# A nanobody against an EthD domain-containing protein

Target, an EthD domain-containing protein from Actinomycetes: MSYQISVCYGTPDDPAAFDEYYRTTHVPLAAKVPGLAGLSWGKCRSLDGSEPQFYAVAQLRFATEADLQQALASPEMKAAGKDVRNFATGGASMFVQQLESPLS

Starting nanobody (VHH): QVQLQESGGGLVQAGGSLRLSCAASGRTSELDAMGWFRQAPGKEREFVTAIELRGGNTNYADSVKGRFTISRDNAKNTAYLQMNSLKPEDTAVYYCAGAEVYFSPLENWFDYWGQGTQVTVSS

The two are predicted to dock like this:
């Protein structure tokens, strides 16, 4: 089993500025978080072509609960979390999942 | 910077109630959450409760669920802790805490701290 922090971003005031800052500044900070098994992000689109509920979603993946807990207590995670206010003008929602993998 | 000031501590009989207040001043627009920690003599400081200042979501330590209620008045930049059904084990110094980003109840996420107010529950 693995664990994932998901971060869902609302539509920013300036999407081009969001994209550039996220790629060039935020991702390097997030990549410093200890114990990461993976880091991914992408801009959203609805399956039916309508405006999506979120502009972009990111995933921070951890192999174990211990790795997740170490990351949550780390100064690198706090620094990445504090950086969100520098680009996420449409807000951010964050949550954790324990991932189930029914297809092996 | 944000400054936090607690009030409302004191001595109360077991089974009684007490209400703590925490007034925030300074750059309060930077706060994402306010909450309370407590420290009993000889113990580490522990999380009690927090409230997200946007949306109003709350979190409680298991030891206080159903007895304590956190609330806030954003116009006054004040958080309140209503403590009911108090037990001697609730005796501690209660610290108001503020977070610029609230992701976890871990102490390291809280940037600002009050001076603490003593709560003593007698049997």
């Amino acid at each position: 089993m693995s664990y994932q922090i998901s971060v869902c971003y609302g539509t920013p005031d300036d999407p081009a500025a969001f994209d550039e800052y996220y790629r060039t500044t935020h991702v390097p900070l997030a990549a410093k978080v200890p114990g990461l098994a993976g880091l991914s992000w992408g801009k959203c689109r609805s399956l039916d072509g309508s405006e999506p509920q979120f502009y972009a979603v990111a995933q921070l993946r951890f192999a174990t609960e211990a790795d997740l807990q170490q990351a949550l207590a780390s100064p690198e995670m706090k620094a990445a979390g504090k950086d969100v206010r520098n680009f996420a003008t449409g807000g951010a929602s964050m949550f954790v999942q324990q991932l189930e993998s029914p297809l092996s | 910077q944000v400054q936090l000031q607690e009030s409302g501590g004191g001595l109360v009989q077991a089974g009684g109630s007490l209400r703590l207040s925490c007034a925030a001043s300074g750059r309060t627009s930077e706060l994402d959450a306010m909450g309370w920690f407590r420290q009993a003599p000889g113990k580490e400081r522990e999380f009690v409760t927090a409230i997200e200042l946007r949306g109003g979501n709350t979190n409680y330590a298991d030891s206080v669920k159903g007895r304590f209620t956190i609330s806030r008045d954003n116009a006054k930049n004040t958080a309140y802790l209503q403590m009911n059904s108090l037990k001697p084990e609730d005796t501690a110094v209660y610290y108001c805490a503020g977070a610029e980003v609230y992701f976890s109840p871990l102490e390291n996420w809280f940037d600002y701290w009050g001076q603490g107010t003593q709560v003593t529950v007698s049997s």

Residues are numbered sequentially along each chain, not by an antibody scheme. All structures and effects here are computed, and none is measured in an experiment.

## The site

On the target, helical residues L72, A73, M77 and G81 lie near strand residues I5, V7 and M94, forming a largely nonpolar surface. Target K78, K82 and R85 add a positively charged patch. The starting nanobody, the first lead, binds in the model through CDR3.

## Aromatic and acidic contacts of CDR3

The variant with F103Y and W109D is predicted to be strongly deleterious. In the current lead, F103 rests against target I5, L72 and M94, while W109 lies on target M77 and K78 and hydrogen-bonds to the L72 backbone. The variant has no reliable placement, plausibly because both changes bring polar groups to a greasy surface.

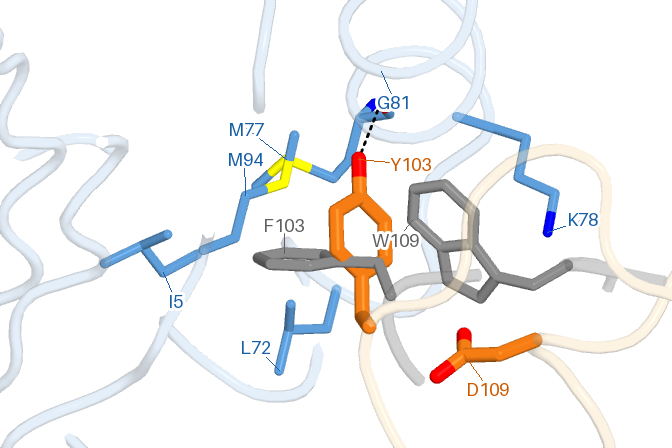
F103Y and W109D near target I5, L72, M77, K78 and M94, with old side chains gray, new ones orange and target residues blue. Here and below, any dashes link polar atoms that lie close in one sampled model; only those that persist from model to model count as bonds in the text.

Combining N108L with D111T is also predicted to be highly deleterious. N108 touches target A73 and makes a backbone hydrogen bond to K78, and D111 forms salt bridges with target K78 and K82. Threonine cannot supply that charge, which may be why the binding mode becomes uncertain.

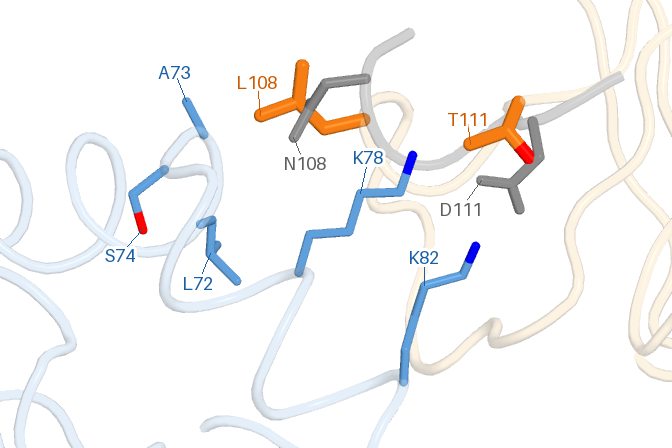
N108L and D111T, overlaid on the lead's pose, near target A73, K78 and K82.

For E100V with F103E, the prediction is strongly deleterious. Valine gives up the salt bridges from E100 to target K82 and R85, while glutamate puts a charge where F103 meets hydrophobic side chains. Either could account for the lack of a dependable pose.

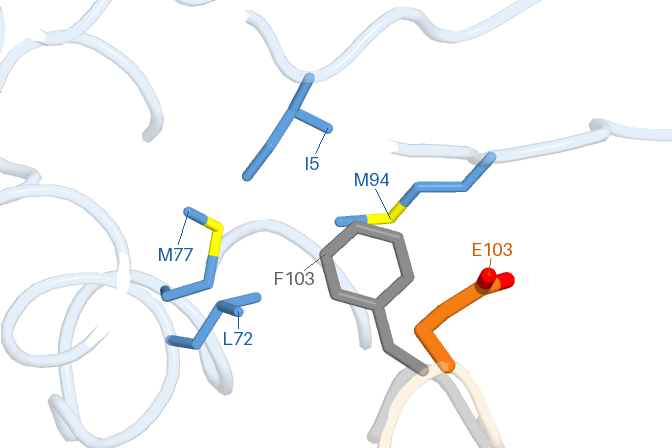
F103E near target I5, L72, M77 and M94.

E100I and L106P together are predicted to be very deleterious. The acid at 100 is lost again, and proline replaces a leucine that covers target L72 and A73. Proline may also distort the loop, and no clear docking emerges.

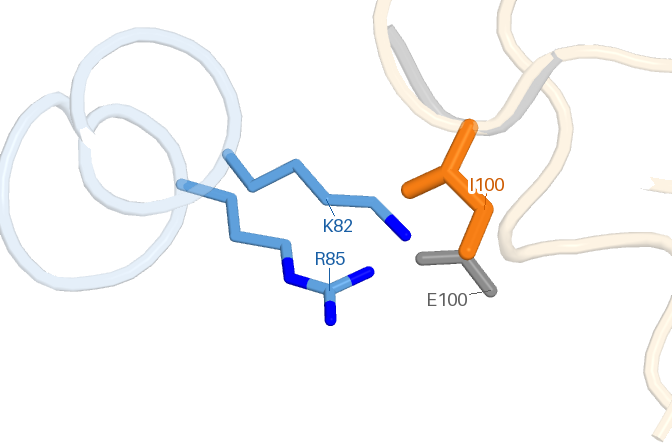
E100I, overlaid on the lead's pose, near target K82 and R85.

Pairing F103I with D111M has a large deleterious effect in the prediction. Isoleucine stays hydrophobic but lacks the ring's reach toward target I5, L72 and M94, and methionine cannot pair with the target lysines. The complex is poorly defined, so neither explanation can be checked.

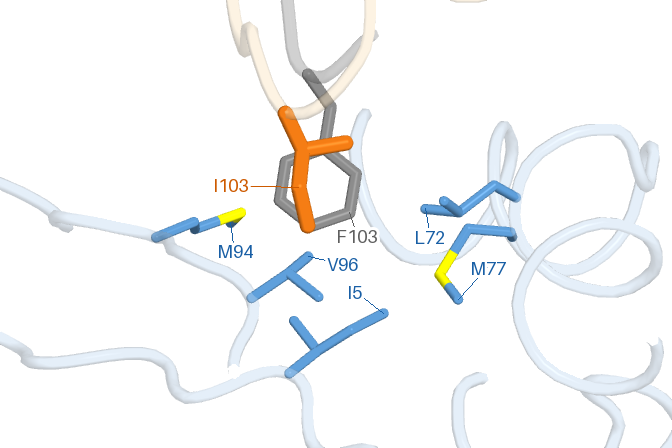
F103I near target I5, L72, M77, M94 and V96.

## The loop around target A73 and G81

V101T plus N108Y is predicted to be severely deleterious. V101 sits against target G81 and K82, where threonine adds a hydroxyl, and tyrosine may be too bulky for the place N108 occupies beside target A73. The variant's position is unresolved.

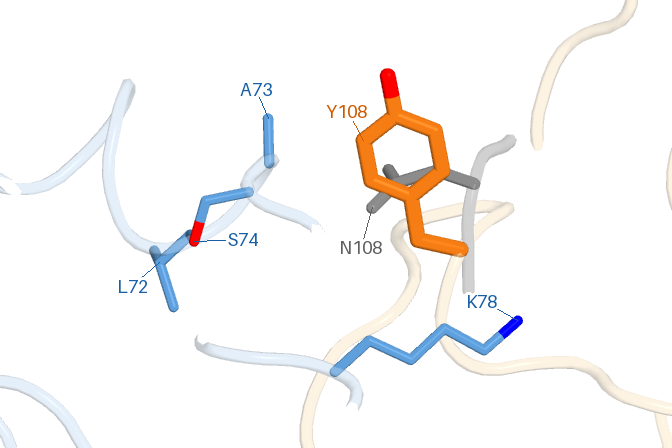
N108Y near target L72, A73, S74 and K78.

Changing the same positions to V101N and N108A is likewise predicted to be strongly deleterious, and the docking is again unreliable. Alanine is small, so bulk at 108 cannot explain both variants. Each makes 101 polar and removes the amide at 108, and either feature may matter.

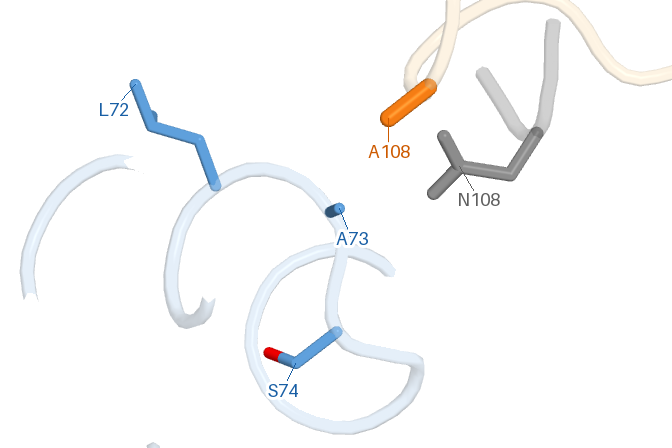
N108A near target L72, A73 and S74.

F103W with S104T is predicted to be beneficial, and this variant becomes the current lead. The ring at 103 keeps target M94 but trades I5 and L72 for G81. Glycine has no side chain, so it may leave room for a broad indole to lie against the helix. Position 104 has no consistent target contact before or after, making tryptophan the likelier cause, though the two are not separated.

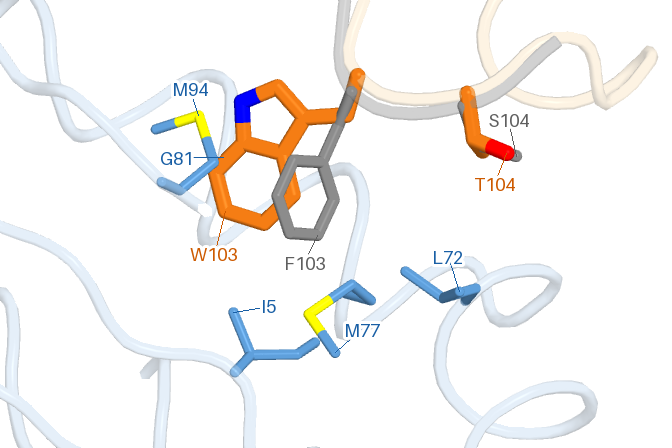
F103W and S104T, with target I5, L72, M77, G81 and M94.

The reversion W103F, joined by N108R, is predicted to be highly deleterious. Phenylalanine leaves target G81 and returns to I5 and L72, keeping M94. In the current lead, N108 also hydrogen-bonds to the backbone of target A73. Arginine keeps this bond and the backbone bond to target K78, but leans on P75 instead of A73. The smaller ring or the added charge near a basic patch could be responsible.

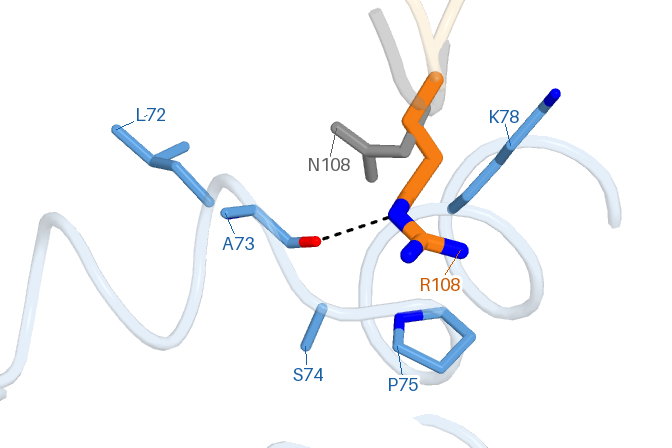
N108R near target L72, A73, S74, P75 and K78.

## The basic patch and its neighbors

A large deleterious effect is predicted for E100L with F110P. Leucine cannot form the salt bridges to target K82 and R85. F110 only grazes target K78, but proline there could bend the backbone between W109 and D111. The model finds no convincing pose.

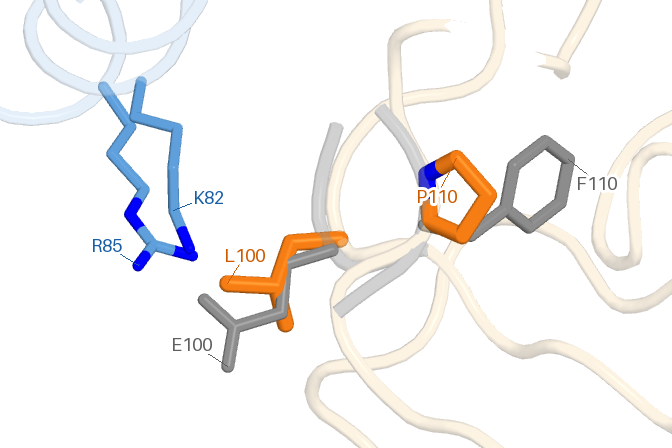
E100L and F110P, overlaid on the lead's pose, with target K82 and R85.

E100S with L106I is predicted to be strongly deleterious too. Here the nanobody stays docked, and I106 covers target L72 and A73 as leucine does. Serine, short and neutral, merely brushes target K82 and R85. The missing salt bridges are the more evident cause, although isoleucine's different shape may contribute.

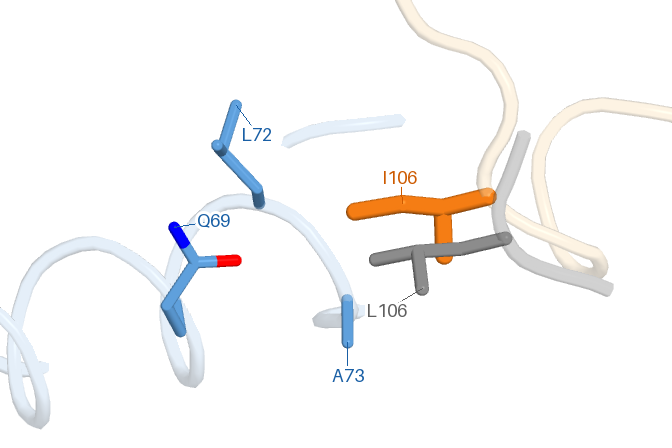
L106I near target Q69, L72 and A73.

The variant carrying V101I and W109I is predicted to be very deleterious. In the current lead, V101 touches target K82, and W109 spans target M77, K78 and G81 while bonding to the L72 backbone. Isoleucine adds bulk at 101 and has neither the flat face nor the hydrogen-bond donor of tryptophan at 109. No trustworthy placement results.

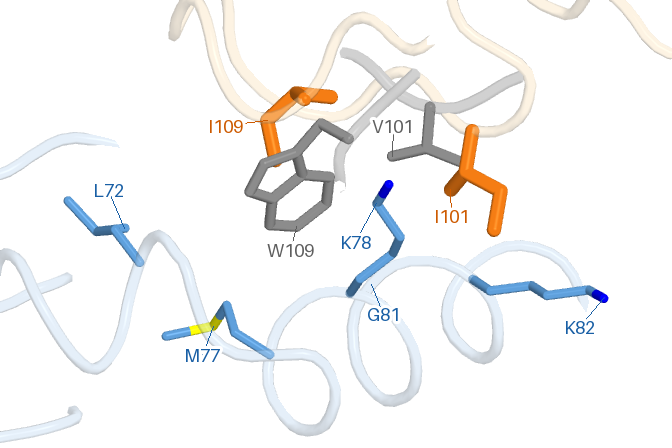
W109I and V101I near target L72, M77, K78, G81 and K82.

With E100R and N108L, the predicted effect is severely deleterious. Arginine faces target K82 and R85 with a like charge, and leucine removes the polar side chain beside target A73. Repulsion is a plausible reason for the uncertain pose, but variants with a neutral residue at 100 also fare badly.

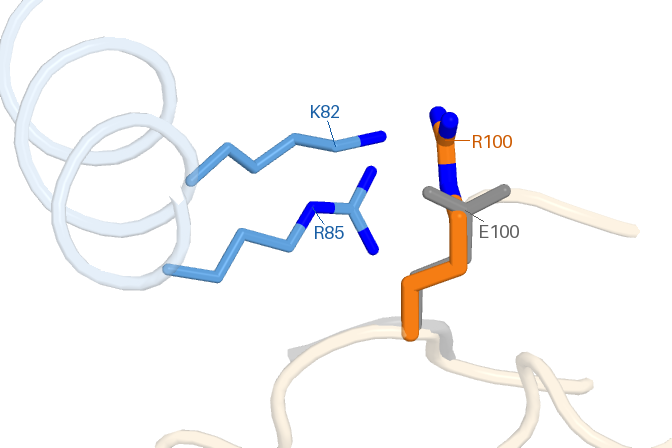
E100R, overlaid on the lead's pose, near target K82 and R85.

W109Y and D111E are together predicted to be strongly deleterious. Much survives: E111 pairs with target K78 and K82, and Y109 keeps the bond to the target L72 backbone. The smaller ring, however, lies on target L72 and K78 and loses M77 and G81. This suggests that coverage of the helix matters, though the longer acid may also fit less well.

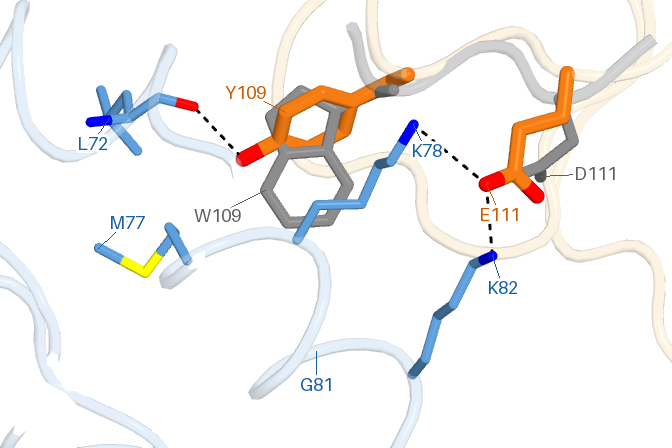
W109Y and D111E near target L72, M77, K78, G81 and K82.

Prediction marks L106V with D111N as highly deleterious. Valine shortens the side chain covering target L72 and A73, and asparagine keeps aspartate's shape without the charge that attracts target K78 and K82. Both contacts may suffer, as the complex is no longer well defined.

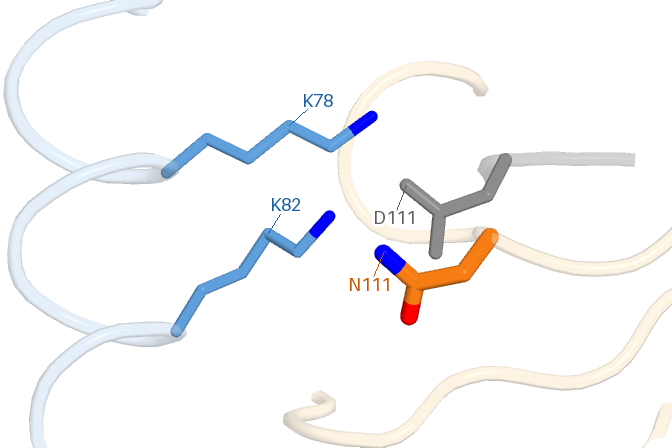
D111N near target K78 and K82.

## Around target G81, K82 and M94

The combination of E52R and V101A is predicted to be beneficial and becomes the current lead. Position 52, in CDR2, has no persistent target contact in either form, and A101 touches target K82 just as valine does. These contacts do not explain the gain. A smaller residue might let the loop settle closer, and W103 now also reaches target M77, but neither change is tested alone.

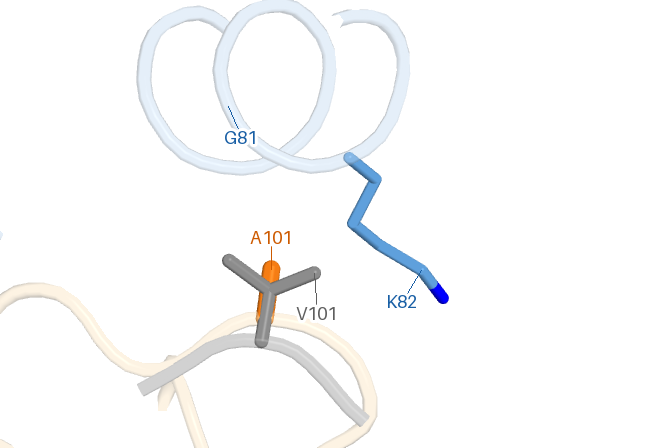
V101A near target G81 and K82.

Reverting with A101V and W103F is predicted to be strongly deleterious. V101 touches target G81 as well as K82, while F103 gives up M77 and G81 for I5 and L72. R52 and T104 remain, so they are not sufficient by themselves. The result favors A101 and W103 as a pair without dividing the credit.

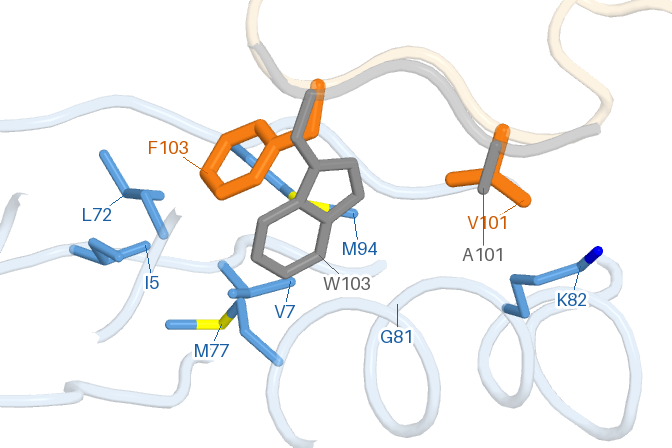
W103F and A101V near target I5, L72, M77, G81, K82 and M94.

## The whole interface

The best design carries E52R, V101A, F103W and S104T. It is predicted to be far better than the start, with a confidently modelled interface that includes a salt bridge from E30 in CDR1 to target R85.

Final nanobody: QVQLQESGGGLVQAGGSLRLSCAASGRTSELDAMGWFRQAPGKEREFVTAIRLRGGNTNYADSVKGRFTISRDNAKNTAYLQMNSLKPEDTAVYYCAGAEAYWTPLENWFDYWGQGTQVTVSS

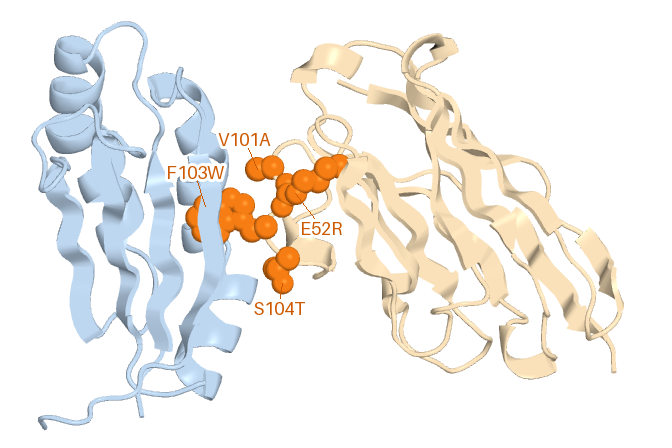
The final complex, with the target pale blue, the nanobody pale orange and side chains that differ from the start as orange spheres.

Because changes come in pairs, single-position preferences are inferences. The predictions favor acids facing the target's basic patch: E100 for K82 and R85, and D111 for K78 and K82. They favor broad aromatics on the nonpolar surface, with W103 over target M77, G81 and M94, and W109 along the helix, bonded to the target L72 backbone. Around these, they favor a small A101 beside target K82, L106 on target L72 and A73, and N108 hydrogen-bonding near target A73.

The predictions argue against neutralizing or reversing the acids, shrinking the tryptophans, putting polar groups on the hydrophobic patch, replacing N108, or introducing proline at 106 or 110. Even the conservative pair W109Y and D111E fares poorly, suggesting that this target needs a close match in shape as well as charge.